Amino acid changes in a nanobody directed at a DUF504 domain-containing protein

The target was a DUF504 domain-containing protein from the TACK group.

Target sequence: MVFTIRNFLNMLKWSKKENPSKYRIIYLSRGAPNDREELTADAITGIYSRGFEYERRGKKVYIPYHRIIKIENIETGEIVYKSVKHLGKY

Starting nanobody (numbered sequentially, like the target): QVQLVESGGGLVQAGGSLRLSCAVSGRTFSNHPMGWFRQAPGKEREFVATIAGFGGSTLYADSVKGRFTISRDTAKNMVFLQMNSLKIEDTALYYCAVSELWLIENYDDESSYDYWGQGTQVTVSS

Predicted structure:
Amino acid sequence: MVFTIRNFLNMLKWSKKENPSKYRIIYLSRGAPNDREELTADAITGIYSRGFEYERRGKKVYIPYHRIIKIENIETGEIVYKSVKHLGKY
Amino acid sequence: QVQLVESGGGLVQAGGSLRLSCAVSGRTFSNHPMGWFRQAPGKEREFVATIAGFGGSTLYADSVKGRFTISRDTAKNMVFLQMNSLKIEDTALYYCAVSELWLIENYDDESSYDYWGQGTQVTVSS
Repeated sequence: MVFTIRNFLNMLKWSKKENPSKYRIIYLSRGAPNDREELTADAITGIYSRGFEYERRGKKVYIPYHRIIKIENIETGEIVYKSVKHLGKY
Repeated sequence: QVQLVESGGGLVQAGGSLRLSCAVSGRTFSNHPMGWFRQAPGKEREFVATIAGFGGSTLYADSVKGRFTISRDTAKNMVFLQMNSLKIEDTALYYCAVSELWLIENYDDESSYDYWGQGTQVTVSS
């Protein structure tokens, strides 16, 4: 694997050239509307080997990378990542 | 409309070198993985090399590692393949490809790439 979701999230967090608030992460969340929830990447509080952590309504929430459905740039509409497992071929 | 045009192929003796170029037009792909695949007559198309859109990370097929170098010129929307120490087994039609996504799970899988060129022939003689 040449460039991973973890690599991308770390780049957003530590790069002075990118603005994390412009990137939306949509993940599988059973019971939520359409079984999905989302965050902007500026909400991320920790990036780990198999998932990331973010603050949602004052609580720490851990999301494994395999639950990510899509990552997109809100400003341009470009799709950074799309899960074949959850969405099929795009 | 996106077009990929490979060039630089030709006839070369074993042990020689060639440099392939791929010019991409119609859209800028500065954050997208770009790669090279090849197909010999009667065989399936196989992965050669890829370069990520971010950080310049690369991946090579074992059969070409150490001999081939992929590079890109993001400003010119181009990708290159420097092929050294060519072998008869490197004879193939070489294709350039680009992904619609910035991140893909299988960089060596042709199904991960969405735009393809017509190919440039490389023929290695003894």

All structures and binding effects described here were predicted by computation, not measured in the laboratory.

(1) L103V left computed binding about the same, and the starting design remained the parent. In CDR3, L103 lay against target F3, T4, I5, F8, V80 and Y81 and shared a backbone hydrogen bond with V80. Valine kept that bond but lost side-chain contact with F8 and V80, while binder W102 gained a hydrogen bond to target E78. A smaller hydrophobic residue was apparently tolerated.

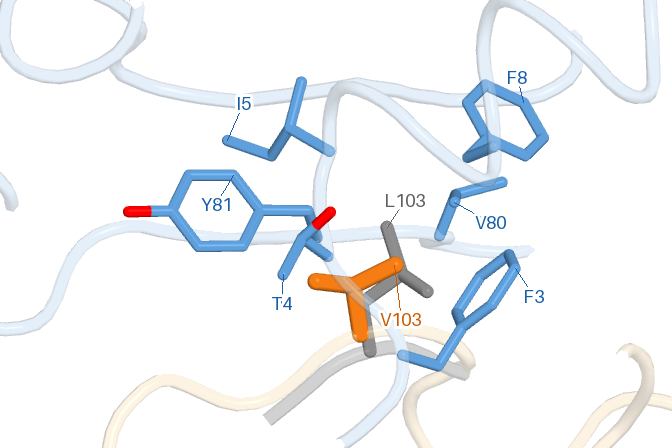
L103V beside target F3, T4, I5, F8, V80 and Y81, with the old side chain in gray, the new one in orange and target residues in blue. Throughout, dashed lines are the polar contacts of just the one model drawn; the text goes by what most predictions agree on, which may be fewer bonds.

(2) With S112D, computed binding went down, and the change was dropped. S112 in CDR3 had made no stable contact with the target, and the mutant could not be placed reliably. The contacts did not explain the cost of this added negative charge.

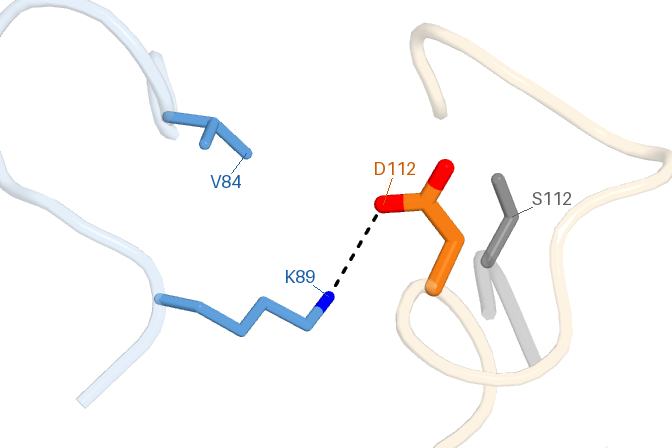
S112D with target V84 and K89.

(3) The modelled interface deteriorated with L101M/E105Q, so the parent was kept. In CDR3, L101 had rested on target I79 and K82, while E105 touched and hydrogen-bonded to target Y81. The mutant's binding mode was uncertain. Either the more flexible methionine or the loss of the carboxylate could have been responsible.

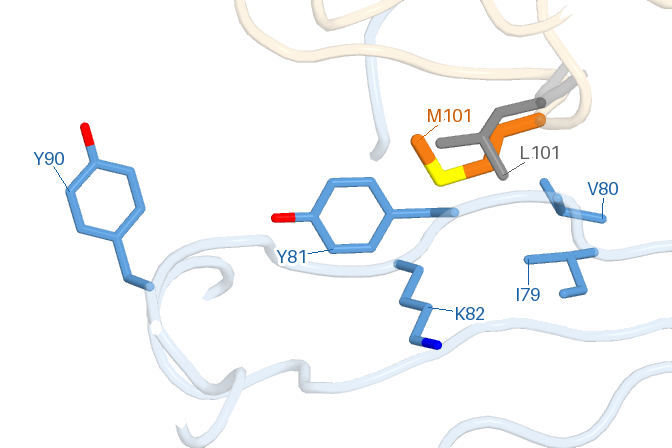
L101M with target I79, V80, Y81, K82 and Y90.

(4) E100I/L103W lowered computed binding sharply and was discarded. Of these CDR3 residues, E100 had only grazed target I79, whereas L103 sat among target I5, F8, V80 and their neighbours. No dependable arrangement emerged for the mutant. Tryptophan may have been too bulky for that site, but its effect could not be separated from that of E100I.

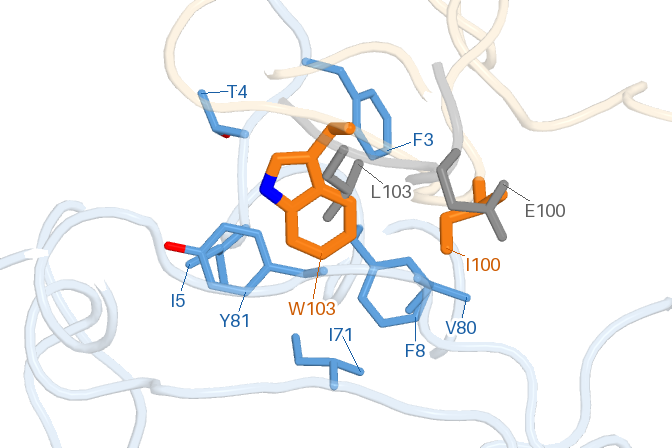
E100I/L103W with target F3, T4, I5, F8, I71, V80 and Y81.

(5) L103D caused a large fall in computed binding and was not retained. The model no longer settled on a position for the nanobody. Aspartate is short and charged, and placing it against the mostly nonpolar target residues around the leucine would probably strip it of water without supplying a charged partner.

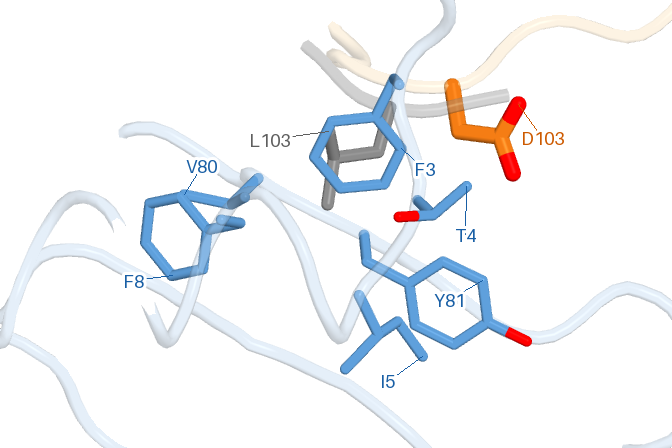
L103D with target F3, T4, I5, F8, V80 and Y81.

(6) For F54I/I104Y, the modelled interface deteriorated severely, and the parent stood. F54 in CDR2 had covered target F3, F8 and M11, while I104 in CDR3 had no persistent partner. The mutant complex was too uncertain to interpret. Removing an aromatic ring from this hydrophobic patch was a plausible cause, although the larger residue at 104 might also have disturbed the loop.

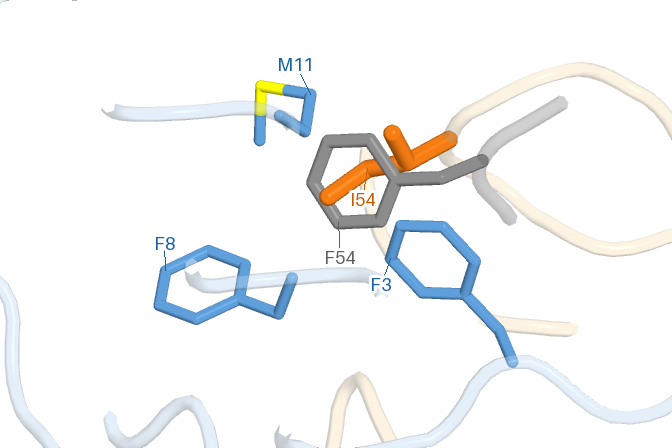
F54I with target F3, F8 and M11.

(7) Computed binding declined with E105V, which was set aside. The glutamate had hydrogen-bonded to target Y81 and lain against it. No reliable placement was obtained with valine, whose side chain cannot form hydrogen bonds, suggesting that the polar interaction mattered.

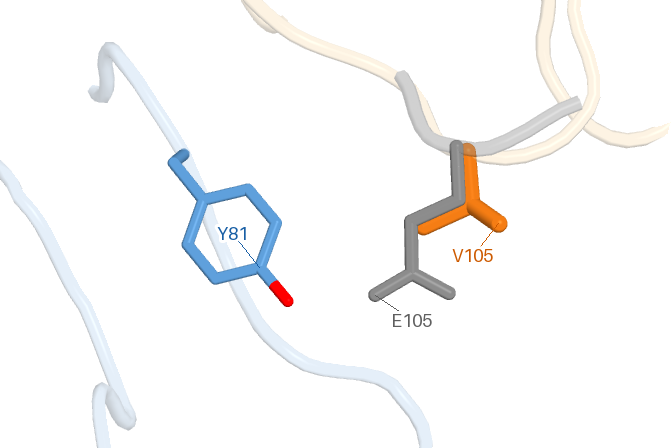
E105V with target Y81.

(8) E105D/N106D improved the modelled interface and became the parent. The shorter D105 preserved both the contact and the hydrogen bond with target Y81, while D106, like the asparagine before it, had no steady partner. Elsewhere, binder W102 gained a hydrogen bond to target E78, and binder F54 lost touch with target F8. These differences did not clearly explain the gain, and neither change could be credited alone.

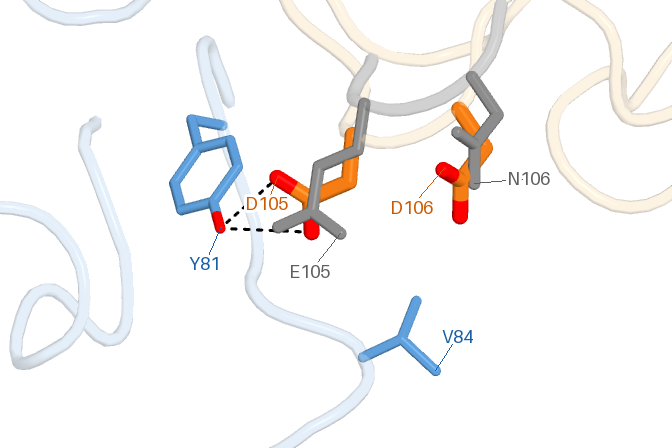
E105D/N106D with target Y81 and V84.

(9) Computed binding went up with L103M, and this change was carried forward. Methionine retained the leucine's contacts with target T4, I5, F8, V80 and Y81 and the backbone bond to V80, giving up F3. The nanobody also shifted on the target: binder F54 moved from F3 and M11 to T4, N7 and F8, and binder S57 left V2. The flexible, unbranched side chain may have let the loop settle more favorably into the hydrophobic site.

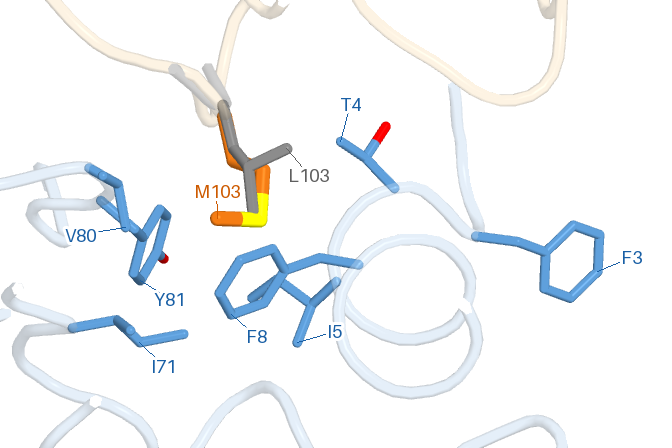
L103M with target F3, T4, I5, F8, I71, V80 and Y81.

(10) S57F raised computed binding and was added to the parent. In CDR2, the serine had only brushed target M1 and N7, whereas phenylalanine lay against target T4. Binder F54 exchanged T4 for M11, and binder Y107 lost its contact with target M1. The ring probably helped by covering surface at the start of the target helix that serine was too small to reach.

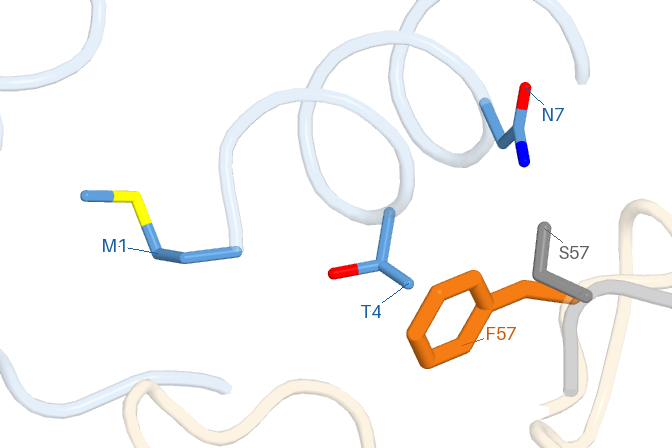
S57F with target M1, T4 and N7.

(11) With L101I, computed binding dropped steeply, and leucine was kept. L101 in the parent spanned target I79, V80 and K82, but isoleucine touched V80 and Y81 instead. The two residues have the same size and similar hydrophobicity, so shape was the likely cause: branching next to the backbone may have fitted this stretch of target strand poorly.

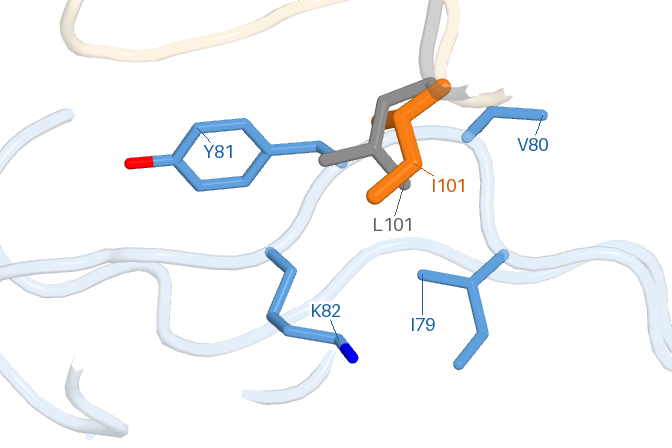
L101I with target I79, V80, Y81 and K82.

(12) S111K made no appreciable difference to computed binding and was not adopted. The CDR3 serine had hydrogen-bonded to target K89, and the lysine simply lay alongside that residue. Tolerance of both the lost bond and a like charge suggested that this position contributed little.

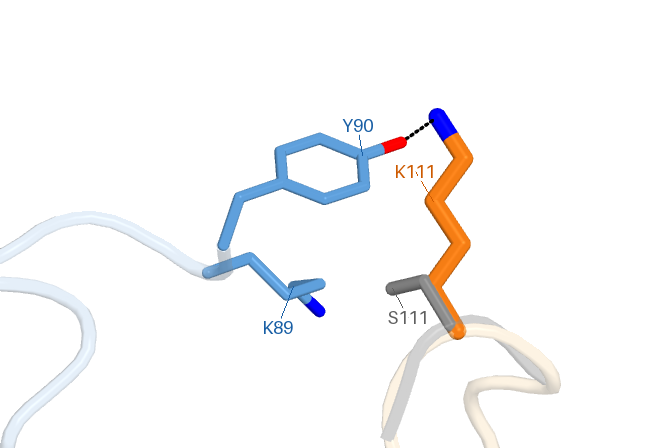
S111K with target K89 and Y90.

(13) The modelled interface deteriorated greatly with W102F/M103L, and both changes were rejected. W102 in CDR3 had contacted target F8, Y23 and V80 and hydrogen-bonded to E78, and both it and M103 formed backbone bonds with V80. The mutant's position on the target was unresolved. Phenylalanine is smaller than tryptophan and lacks its ring NH donor, which may have mattered, but this pair alone could not apportion the loss.

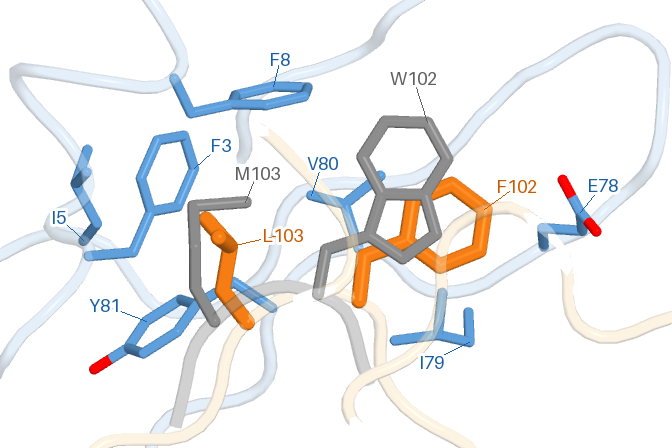
W102F/M103L with target F3, I5, F8, E78, I79, V80 and Y81.

(14) D105P sent computed binding far down, leaving the parent unchanged. D105 had by then come to touch target M1, Y81 and V84, with hydrogen bonds to Y81 and the V84 backbone. Proline kept only a nonpolar contact with V84. Binder F57 also left target T4, and the parent's salt bridges from binder D106 and D109 to target K89 disappeared. The aspartate's hydrogen bonds may have positioned this part of CDR3, and proline could also have strained the backbone.

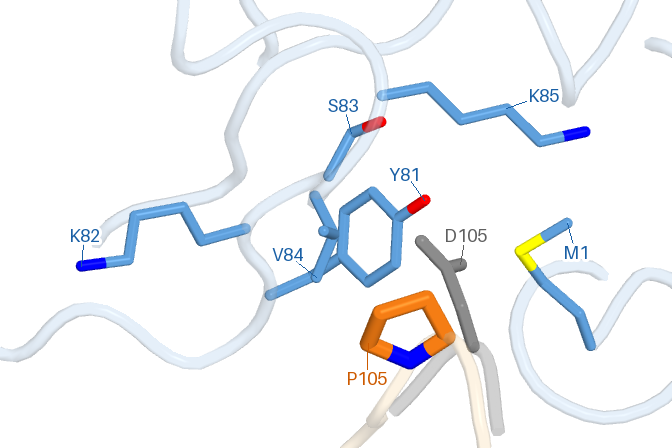
D105P with target M1, Y81, K82, S83, V84 and K85.

(15) Reverting with M103L reduced computed binding, so methionine stayed. Leucine touched the same target residues, T4, I5, F8, V80 and Y81, and kept the backbone bond, so the contacts did not account for the difference. The result agreed with mutant 9. Because the loss was smaller than in mutant 13, W102F had probably added to the damage there.

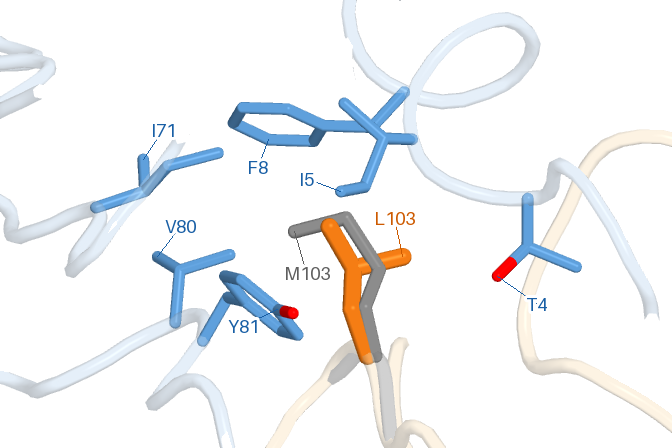
M103L with target T4, I5, F8, I71, V80 and Y81.

(16) L101N weakened computed binding substantially and was not kept. Asparagine still touched target K82 and formed a hydrogen bond to the I79 backbone, but lost the leucine's nonpolar contacts with I79 and V80. The new bond apparently did not compensate. Together with L101I, this suggested that both hydrophobicity and leucine's shape were needed.

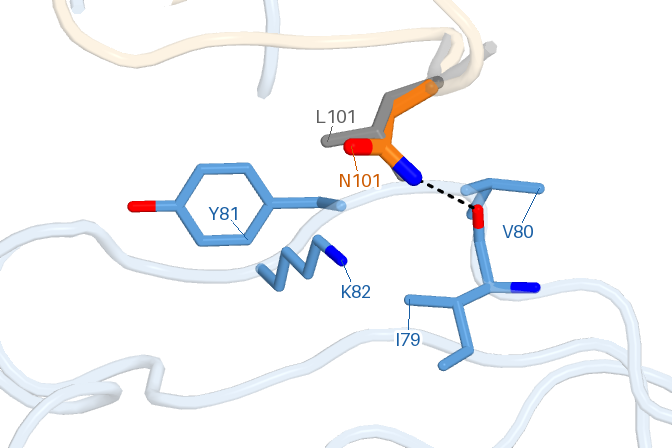
L101N with target I79, V80, Y81 and K82.

(17) Under D105V, the modelled interface deteriorated markedly, and aspartate was retained. Valine touched only target M1, with no hydrogen bond to Y81 or V84. Binder F54 lost target M11, F57 lost T4, and D106 lost its salt bridge to K89. As valine is far less restrictive than proline, the missing carboxylate seemed the likelier cause common to both.

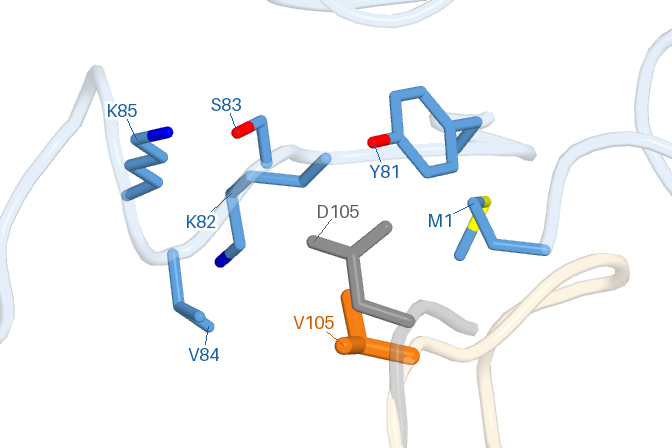
D105V with target M1, Y81, K82, S83, V84 and K85.

(18) D105L produced a large decrease in computed binding and was discarded. Leucine reached only target M1 and lost both hydrogen bonds, and binder F54, F57 and D106 gave up the same contacts as in mutant 17. Leucine branches at the same carbon as aspartate, so a similar outline seemed insufficient without the hydrogen-bonding oxygens.

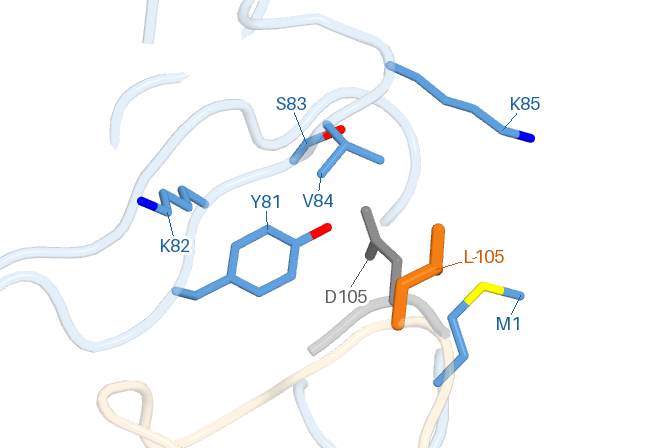
D105L with target M1, Y81, K82, S83, V84 and K85.

The best design overall was mutant 10, carrying S57F/L103M/E105D/N106D. Its computed binding was far better than that of the starting nanobody, and its interface was predicted with confidence.

Final sequence: QVQLVESGGGLVQAGGSLRLSCAVSGRTFSNHPMGWFRQAPGKEREFVATIAGFGGFTLYADSVKGRFTISRDTAKNMVFLQMNSLKIEDTALYYCAVSELWMIDDYDDESSYDYWGQGTQVTVSS

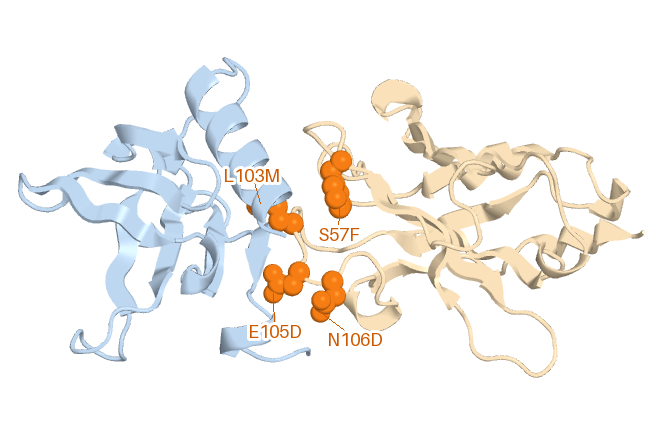
The final complex, with the target in pale blue, the nanobody in pale orange and side chains that differ from the start as orange spheres.

The predictions favored a CDR3 that paired with the target strand through backbone hydrogen bonds from positions 102 and 103 to V80, with well-fitting hydrophobic side chains along it. Leucine was preferred at 101, against target I79, V80 and K82. Tryptophan at 102 contacted target F8 and Y23 and bonded to E78, although it was never replaced alone. Methionine did best at 103, among target T4, I5, F8, V80 and Y81. In CDR2, phenylalanine at 57 was favored over serine beside target T4, while F54, also never replaced alone, covered N7, F8 and M11.

Next to this hydrophobic region, the predictions favored a carboxylate at 105, where aspartate bonded to target Y81 and the V84 backbone. Binder Y107 hydrogen-bonded to target T4, and D106 and D109 formed salt bridges with target K89, but their individual contributions were not tested, and neighbouring position 111 tolerated lysine. The models argued against isoleucine or asparagine at 101, aspartate at 103 or 112, and nonpolar residues at 105. Less certainly, since they came only in paired changes, they also disfavored tryptophan at 103 and smaller residues at 54 and 102.